The surface considered here lies on the mobile domain of a PEP-utilising enzyme, and it is mostly greasy, with a few charges around it. In related enzymes this domain carries a histidine that passes phosphate between active sites. The binder is a small protein of 63 residues, built from helices joined by short loops.

Target sequence: MKSEEISEIKGFPSSPGLAIGAARVIRLVEQIWEVEPGEILVCPATNPAWTPVFTKIKAVVTDIGGLTSHAAIVSREYGIPAVTGTGIATSVIKTGDIIKVDGDKGIVIILKRASSNPNSFYLPHLP

Starting binder sequence: SLEEYLLENKSEEELAEIFKELAKKSKKGKEYYDIYLKNGGKIFEAKKYFVEFVVLFIKYVNQ

The predicted pose of the binder on its target:
Amino acid sequence: MKSEEISEIKGFPSSPGLAIGAARVIRLVEQIWEVEPGEILVCPATNPAWTPVFTKIKAVVTDIGGLTSHAAIVSREYGIPAVTGTGIATSVIKTGDIIKVDGDKGIVIILKRASSNPNSFYLPHLP
Amino acid sequence: SLEEYLLENKSEEELAEIFKELAKKSKKGKEYYDIYLKNGGKIFEAKKYFVEFVVLFIKYVNQ
Repeated sequence: MKSEEISEIKGFPSSPGLAIGAARVIRLVEQIWEVEPGEILVCPATNPAWTPVFTKIKAVVTDIGGLTSHAAIVSREYGIPAVTGTGIATSVIKTGDIIKVDGDKGIVIILKRASSNPNSFYLPHLP
Repeated sequence: SLEEYLLENKSEEELAEIFKELAKKSKKGKEYYDIYLKNGGKIFEAKKYFVEFVVLFIKYVNQ
């Protein structure tokens, strides 16, 4: 079974804290207008022109970036959890998935898929 | 390019007026404009990022 069964994603613990919310997967900067307040931003990397989005989101998850990336630094400034450098977050997570971001441990858990099928719900992987 | 034109020819105050007028055309744009005001117009670290954001907004509202 390949990536379809992945429920836990690891990255750098770039900004501390814990957040649970609906994922918003953005691949192109033009999509920043799709972000709703309280969502968790999931993207390849962040751009300094994206800074206004950080006032709306609960957390950020990136494919690329370390502890000193733009996403990491701005997340710390805004006091929201961040897990960066996951490599696969945008490939695995879908918009509308309910995810848990643990910025202290560098872990993202998919709690529930956006699908209307209740059998696709994933239970959290707790330490 | 429009980004180069705005960067070279518009002050930050003029960019803010453009942003304000664009924000009237979009609920999402108004939300970002309100955020901009709450931060005292200092949300962008450099003018070029403000310009880049405004150009994206122009493209968004002209769809």

On the target, helices supply Val29, Glu30, Ile32 and Trp33, then Pro48, Ala49, Thr51, Pro52, Val53, Thr55 and Lys56, with His70 and Tyr78 nearby. Loops add Val35, Glu36 and Asn47. A binder therefore meets a broad aromatic ring at Trp33, flat nonpolar ground around Ala49 and Pro52, negative charges at Glu30 and Glu36, and a positive one at Lys56.

Nothing was tested in a laboratory: the structures and every effect on binding are model predictions. The model could not place the starting binder reliably on the target, so its contacts are unknown. That binder was the first baseline, and each round below was compared with the best design so far.

## Round 1: Lys28 to Arg

Lys28 of the binder sits at the start of its third helix. The mutation kept the positive charge but exchanged a slim amine-tipped chain for the broader, flat head group of arginine. With no reliable placement for the baseline, nothing could be said about what Lys28 touched.

The mutation was computed to be unfavorable, and the baseline stayed as it was. The variant had no trustworthy placement either. Charge alone evidently did not make the two residues interchangeable in the model, but no contact explains why.

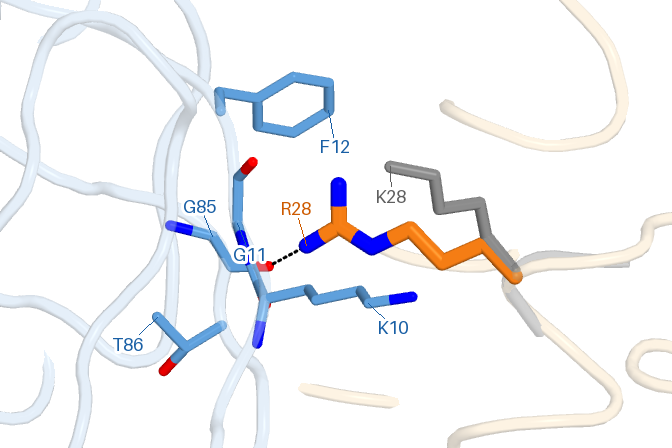
Lys28 to Arg, with the old side chain in gray, the new one in orange and the target's Lys10, Gly11, Phe12, Gly85 and Thr86 in blue; the old binder is laid onto the new pose. Here and below, any dashes link polar atoms that lie close in one sampled model; some don't hold up in repeat predictions, and the text doesn't count them.

## Round 2: Ile43 to Ser, Glu52 to Gln

Two mutations came together. Ile43, in the loop before the fourth helix, gave up a branched greasy side chain for a small polar one. Glu52, within that helix, became Gln, which has nearly the same shape but no charge. Neither original residue had a known partner on the target.

Predicted binding was reduced, and the pair was dropped. One mutation removed grease and the other removed charge, so either could have been at fault. The uncertain placement could not separate them.

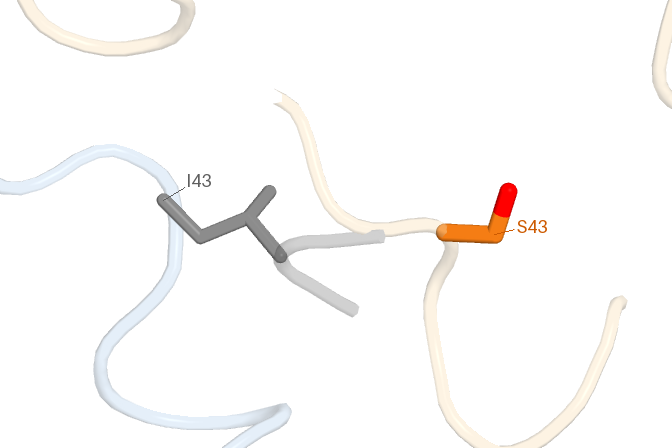
Ile43 to Ser, with the old binder laid onto the new pose; no target residue is close enough to be drawn.

## Round 3: Ile43 to Met, Glu52 to Asn

The same two positions changed again. This time the loop residue stayed nonpolar, with Met offering a longer, more flexible chain than Ile. At position 52, Asn was both uncharged and shorter than Glu. The baseline's contacts here were still unknown.

This variant also scored below the baseline, which was kept. Keeping position 43 greasy did not rescue the design. Rounds 2 and 3 both removed the negative charge at position 52, and that loss may have contributed, although neither round tested it alone.

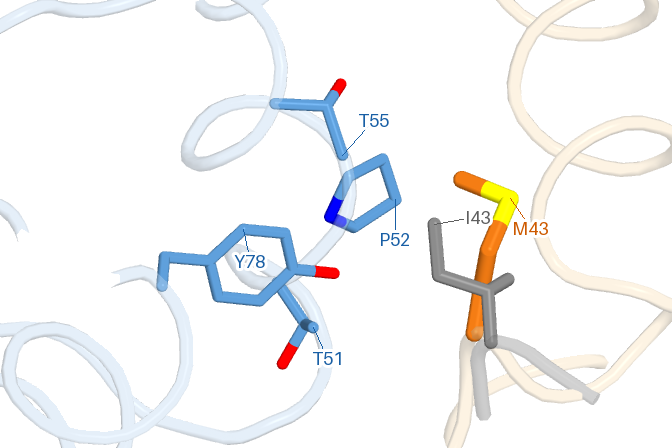
Ile43 to Met beside the target's Thr51, Pro52, Thr55 and Tyr78.

## Round 4: Lys28 to Met

Position 28 came up again, now with its charge removed. Met is about as long as Lys and similarly flexible, but it ends in nonpolar atoms. The change therefore asked whether length without charge would serve, at a site whose surroundings in the baseline remained unresolved.

By the model, the variant was less likely to bind, and Lys28 remained. Arg had kept the charge and Met had kept the slim shape, yet both fell short. Lys may offer a useful combination of the two, but no dependable contact was available to confirm it.

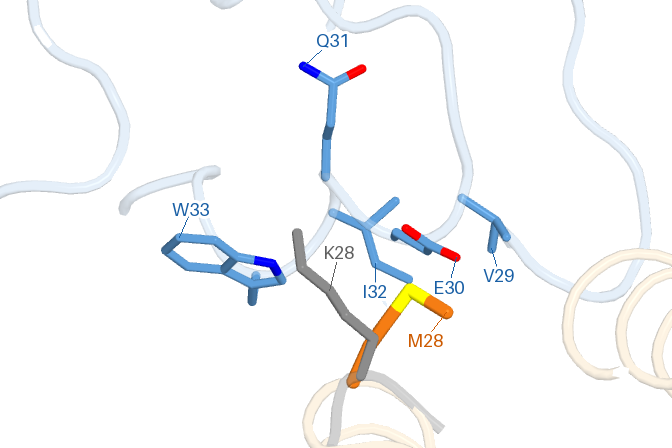
Lys28 to Met near the target's Val29, Glu30, Gln31, Ile32 and Trp33, with the old binder laid onto the new pose.

## Round 5: Tyr49 to Asp, Leu56 to Ala

Both mutations fell in the fourth helix. Tyr49, near its beginning, lost a large aromatic ring and gained a small negative charge. Leu56, two turns further on, was trimmed to Ala, which is still nonpolar but much smaller. What either residue touched was not known.

Predicted binding was essentially unchanged, so the baseline was not replaced. Two sizeable changes in side chain had made no clear difference. They may each have mattered little, or their effects may have cancelled; the contacts do not say which.

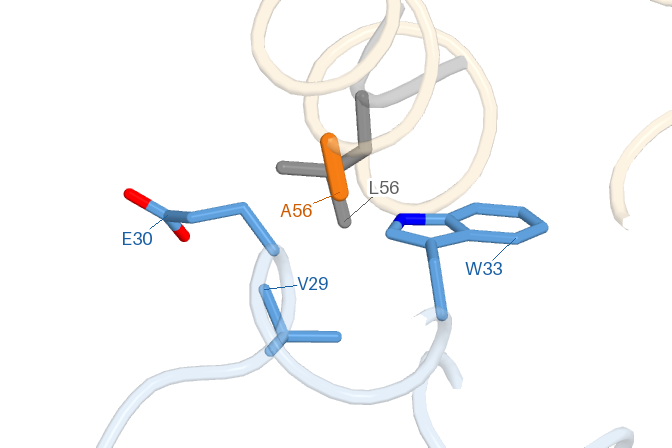
Leu56 to Ala beside the target's Val29, Glu30 and Trp33.

## Round 6: Leu56 to Val, Tyr60 to Glu

Here Leu56 became Val, slightly smaller and branched close to the backbone. Tyr60, one helical turn later, exchanged its aromatic ring for a flexible, negatively charged chain. As before, no partner on the target could be assigned to either one.

The pair was computed to be unfavorable, and the baseline went forward unaltered. The change at position 60 was chemically the more drastic, since it replaced an aromatic surface with charge. That makes it a plausible source of the loss, but not an isolated one.

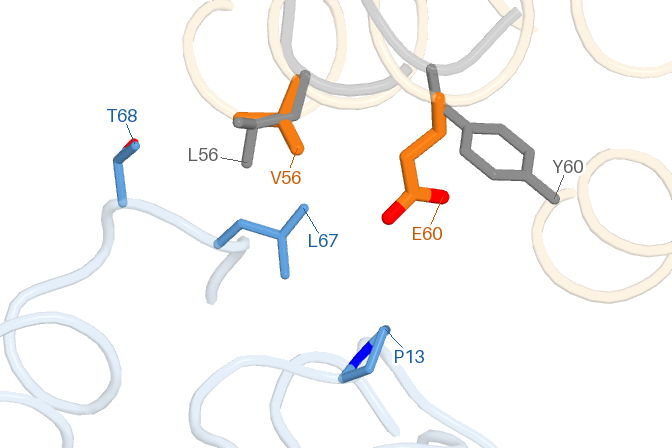
Leu56 to Val and Tyr60 to Glu near the target's Pro13, Leu67 and Thr68, with the old binder laid onto the new pose.

## Round 7: Tyr32 to Met

Tyr32 lies in the third helix, one turn after Lys28. Met kept some greasy bulk there but gave up both the flat ring and the hydroxyl group. The baseline's placement was still too uncertain to show what the tyrosine did.

The variant scored below the baseline, so Tyr32 was retained. Since this was a single mutation, the predicted loss belongs to it. Losing the ring, the hydroxyl or both could be responsible, and no reliable contact distinguished them.

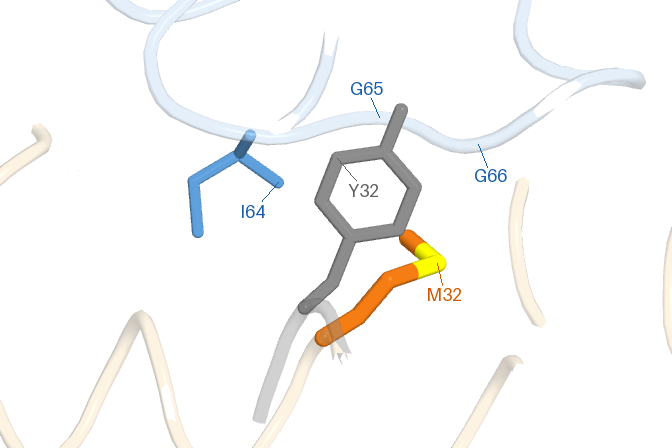
Tyr32 to Met near the target's Ile64, Gly65 and Gly66, with the old binder laid onto the new pose.

## Round 8: Leu56 to Ala, Phe57 to Met

Leu56 to Ala returned, now joined by a change at its neighbor. Phe57 lost its rigid ring and gained the narrower, flexible chain of Met. Both positions stayed nonpolar, and the baseline contacts of both were unknown.

Predicted binding was improved by a large margin, and this design became the new baseline. The model now settled on a placement. Ala56 rested against the target's Val29 and Glu30, while Met57 lay against Trp33. Smaller or more flexible side chains may have let the helix sit closer. Ala56 had made no clear difference alongside Asp49, so the gain may depend on Met57 or on the pair.

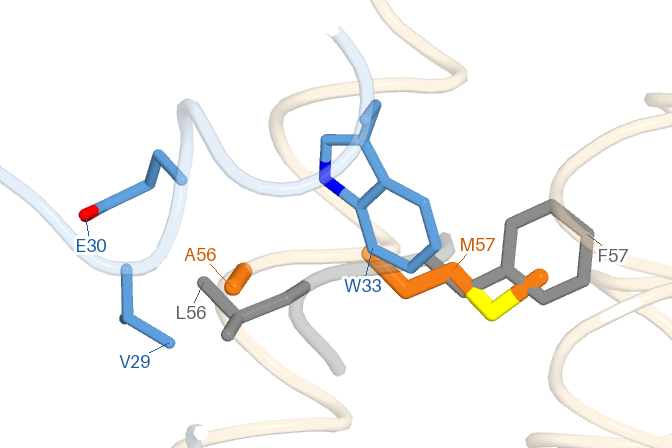
Leu56 to Ala and Phe57 to Met, with the target's Val29, Glu30 and Trp33.

## Round 9: Tyr60 to Lys

With a reliable placement in hand, the role of Tyr60 could be seen: its side chain lay against the target's Trp33. Lys replaced the aromatic ring with a long chain ending in a positive charge.

The model rated the variant less likely to bind, and Tyr60 stayed. Lys60 still reached Trp33, and the binder's Tyr32 gained contact with the target's Ile32. The likely cost was in the kind of contact, since a charged, flexible chain covers an aromatic ring less well than another ring does.

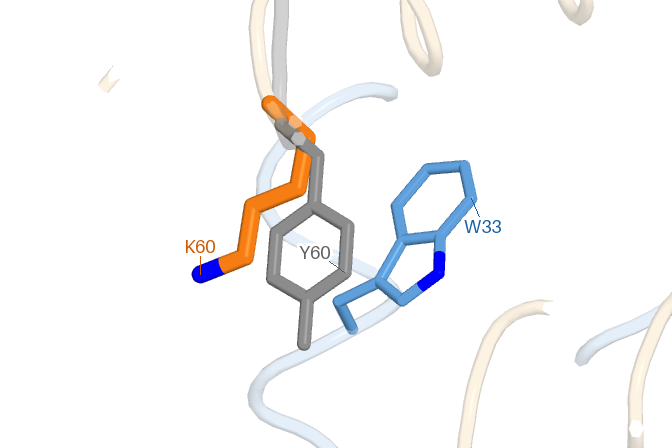
Tyr60 to Lys beside the target's Trp33.

## Round 10: Tyr32 to Trp

In the baseline, the side chain of Tyr32 hydrogen-bonded to the backbone of the target's Ile32 and also lay against Trp33, Pro52 and Lys56. Trp kept an aromatic group at the position but made it larger and removed the hydroxyl.

Predicted binding was far lower, and the baseline was unchanged. The reliable placement disappeared, leaving no new contacts to interpret. The bigger ring system may not have fitted a space that suited Tyr, whose hydroxyl was also lost.

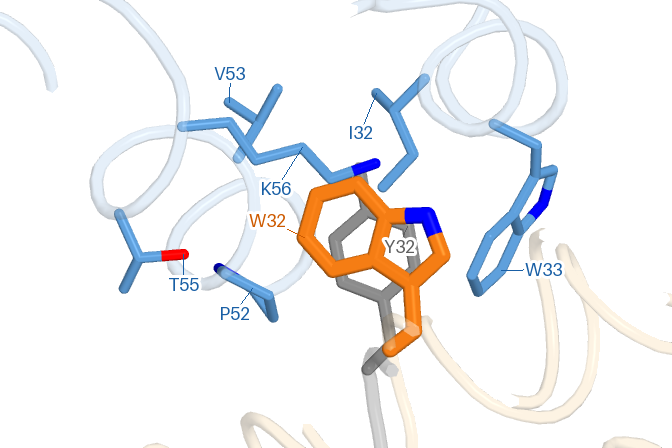
Tyr32 to Trp among the target's Ile32, Trp33, Pro52, Val53, Thr55 and Lys56.

## Round 11: Phe53 to Arg, Ala56 to Lys

Phe53, in the fourth helix, lay against the target's Ile32, Trp33, Ala49 and Pro52. Ala56 touched Val29 and Glu30. The two mutations put long, positively charged side chains at both positions.

The pair was computed to be strongly unfavorable and was not kept. No dependable placement survived. Charge and length introduced where the binder had met a largely nonpolar surface would plausibly be costly, though the separate shares of Arg53 and Lys56 remain unknown.

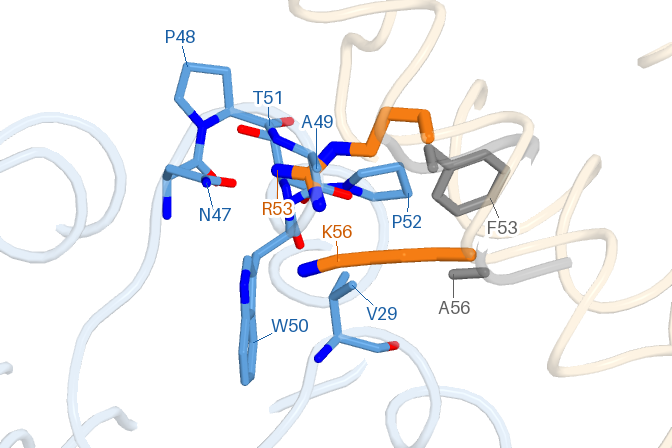
Phe53 to Arg and Ala56 to Lys, with the target's Val29, Asn47, Pro48, Ala49, Trp50, Thr51 and Pro52; the variant is laid onto the earlier design's pose.

## Round 12: Glu52 to Asp

Glu52 touched the target's Val29 and Ala49 and hydrogen-bonded to Asn47. Asp carries the same negative charge on a side chain one carbon shorter, so this mutation tested reach almost by itself.

The variant scored far below the baseline, which kept its Glu. Asp52 had only a marginal contact with Ala49; the hydrogen bond to Asn47 and the contact with Val29 were gone. The binder's Ile35 also lost its contact with Pro52. The shorter chain probably could not span the same distance.

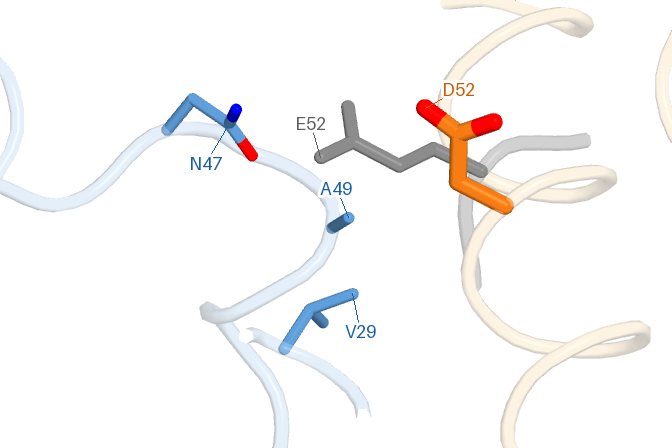
Glu52 to Asp beside the target's Val29, Asn47 and Ala49.

## Round 13: Phe44 to Asn

Phe44, in the loop leading into the fourth helix, placed its aromatic ring against the target's Ala49 and Pro52. Asn was smaller and polar, with little greasy surface to offer either residue.

By the model, this variant was much less likely to bind, and Phe44 was retained. The binder no longer had a reliable placement. The simplest inference is that a nonpolar contact had been lost and a polar group left facing a surface with little use for it.

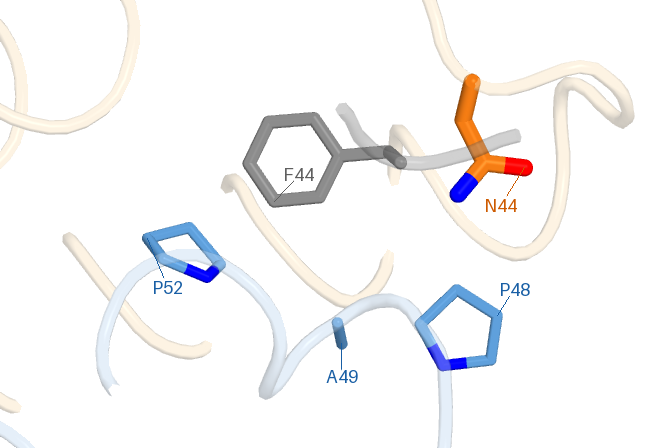
Phe44 to Asn near the target's Pro48, Ala49 and Pro52, with the variant laid onto the earlier design's pose.

## Round 14: Phe50 to Met

Phe50 sits in the fourth helix but made no lasting contact with the target. Met replaced its rigid ring with a flexible nonpolar chain, so any influence on binding would have to be indirect.

Predicted binding was improved, and Met50 entered the baseline. It did not touch the target either, though the binder's Tyr32 gained contact with Val53. A slimmer residue may have let the binder's own packing adjust, but the contacts do not establish this.

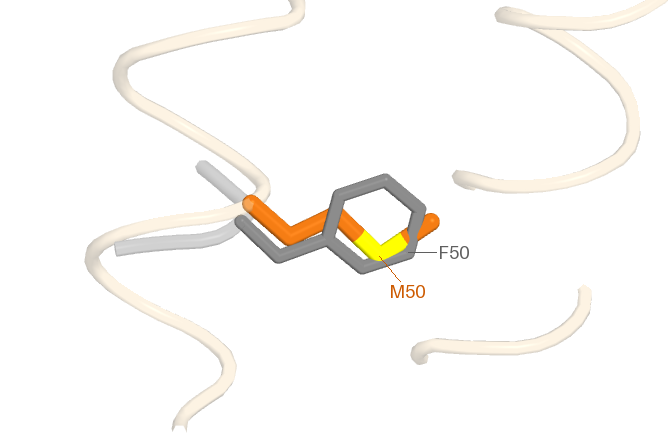
Phe50 to Met; no target residue is close enough to be drawn.

## Round 15: Tyr32 to Trp, Phe53 to Met

Trp32 was tried again on the updated baseline, together with a change at position 53. Tyr32 now touched Trp33, Pro52, Val53 and Lys56 and still hydrogen-bonded to the backbone of Ile32. Phe53 lay against Ile32 and Trp33; Met would keep it nonpolar but remove the ring.

The combination was computed to be far less favorable, and neither mutation was carried forward. The reliable placement was lost once more. Round 10 had already shown a large predicted penalty for Trp32 alone, which could account for this result, so the effect of Met53 stays unresolved.

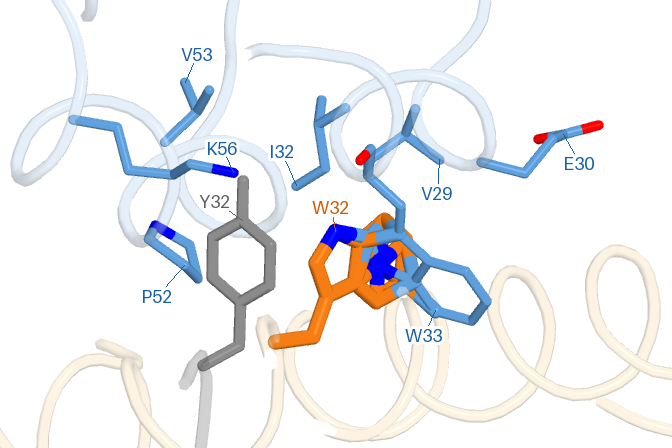
Tyr32 to Trp among the target's Val29, Glu30, Ile32, Trp33, Pro52, Val53 and Lys56.

## Round 16: Gly29 to Val

Gly29, near the start of the third helix, has no side chain and made only a marginal contact with the target's Trp33. Val added a compact, branched, nonpolar group at that point.

The variant scored above the baseline and replaced it. Val29 of the binder now lay firmly against Trp33, and Ile35 gained contact with Lys56. Lys28 also came near Lys56, a pairing of like charges that would be expected to cost something. The added greasy surface against Trp33 probably outweighed it.

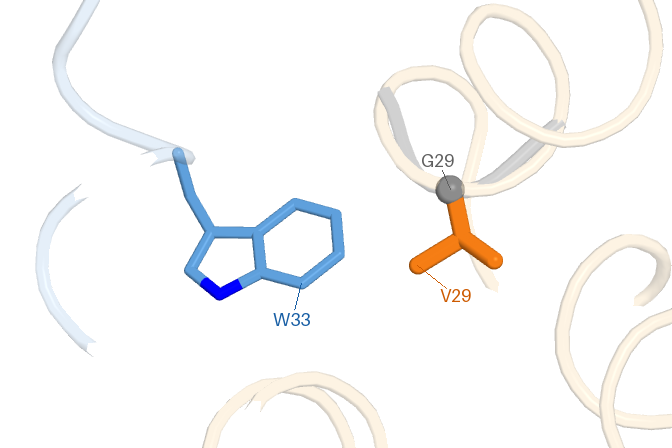
Gly29 to Val beside the target's Trp33.

## Round 17: Asn39 to His, Tyr60 to Lys

Asn39, toward the end of the third helix, made slight contact with the target's Tyr78. His offered a larger, ring-shaped polar group. Tyr60, still against Trp33, again became Lys.

Predicted binding was reduced, and the baseline held. His39 did form a hydrogen bond with Tyr78, and Lys60 still touched Trp33, but the binder's Phe53 lost its contact with Trp33. The outcome fits the loss seen for Lys60 alone in round 9. Whether His39 helped or hurt cannot be told.

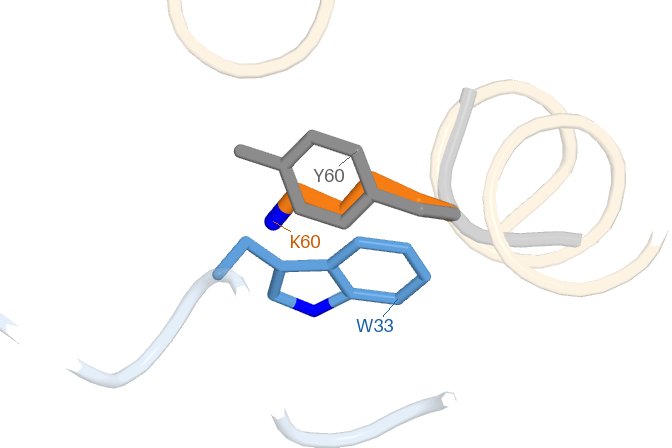
Tyr60 to Lys beside the target's Trp33.

## Round 18: Leu37 to Ile, Tyr60 to Lys

Leu37, in the third helix, had no lasting contact with the target. Ile kept it nonpolar and similar in size but moved the branch nearer the backbone. Lys60 once more took the place of the tyrosine against Trp33.

The pair scored far below the baseline and was set aside. Lys60 kept its contact, but Tyr32 lost Trp33 and Val53 while gaining Ile32, and Ile35 lost Lys56. The larger drop than in round 17 may point to Ile37 disturbing the third helix, though Ile37 was never tested alone.

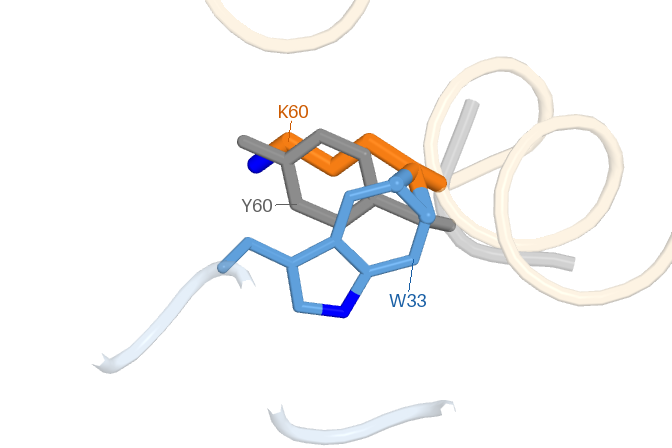
Tyr60 to Lys beside the target's Trp33.

## The best design and what this target wants

The best design overall was the baseline set in round 16. It carried Val29, Met50, Ala56 and Met57, and its predicted binding was far better than that of the starting binder.

Final binder sequence: SLEEYLLENKSEEELAEIFKELAKKSKKVKEYYDIYLKNGGKIFEAKKYMVEFVVAMIKYVNQ

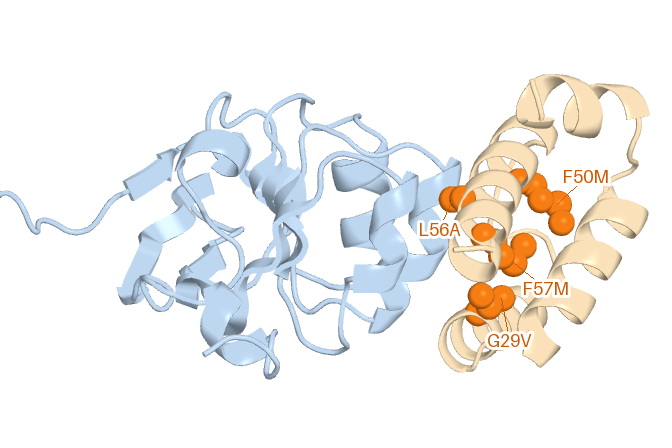
The whole final complex, with the target in pale blue, the binder in pale orange, and the side chains that differ from the start as orange spheres.

The predictions favor a binder that covers Trp33 with nonpolar and aromatic side chains. Val29, Phe53, Met57 and Tyr60 all met it in the final model. Tyr60 is best kept aromatic: Lys was unfavorable alone, and Glu was unfavorable alongside another change. Phe53 looks worth keeping, but Arg and Met were tested there only in combinations.

Position 32 favors Tyr specifically. It joined a hydrogen bond to broad contact, and neither Met nor the larger Trp replaced it. Position 44 favors an aromatic residue against Ala49 and Pro52 rather than a small polar one. Position 52 favors the full length and charge of Glu, which reached Asn47; Asp alone was strongly unfavorable, while Gln and Asn lost ground in combinations.

Near Val29 and Glu30 of the target, a small residue at position 56 appears to suit, although Ala56 succeeded only together with Met57. Val and Lys there were both in losing pairs. At position 28, Lys is favored over Arg and Met. In the final model it formed a salt bridge with Glu36, despite sitting near Lys56. Glu31 paired with Lys56 and Lys59 with Glu30, so opposite charges at the rim look sensible, though neither residue was varied.

The predictions advise against placing charge on the greasy center, shortening Glu52, or enlarging Tyr32. They also suggest care with residues that never touch the target, since Met50 improved predicted binding without any direct contact.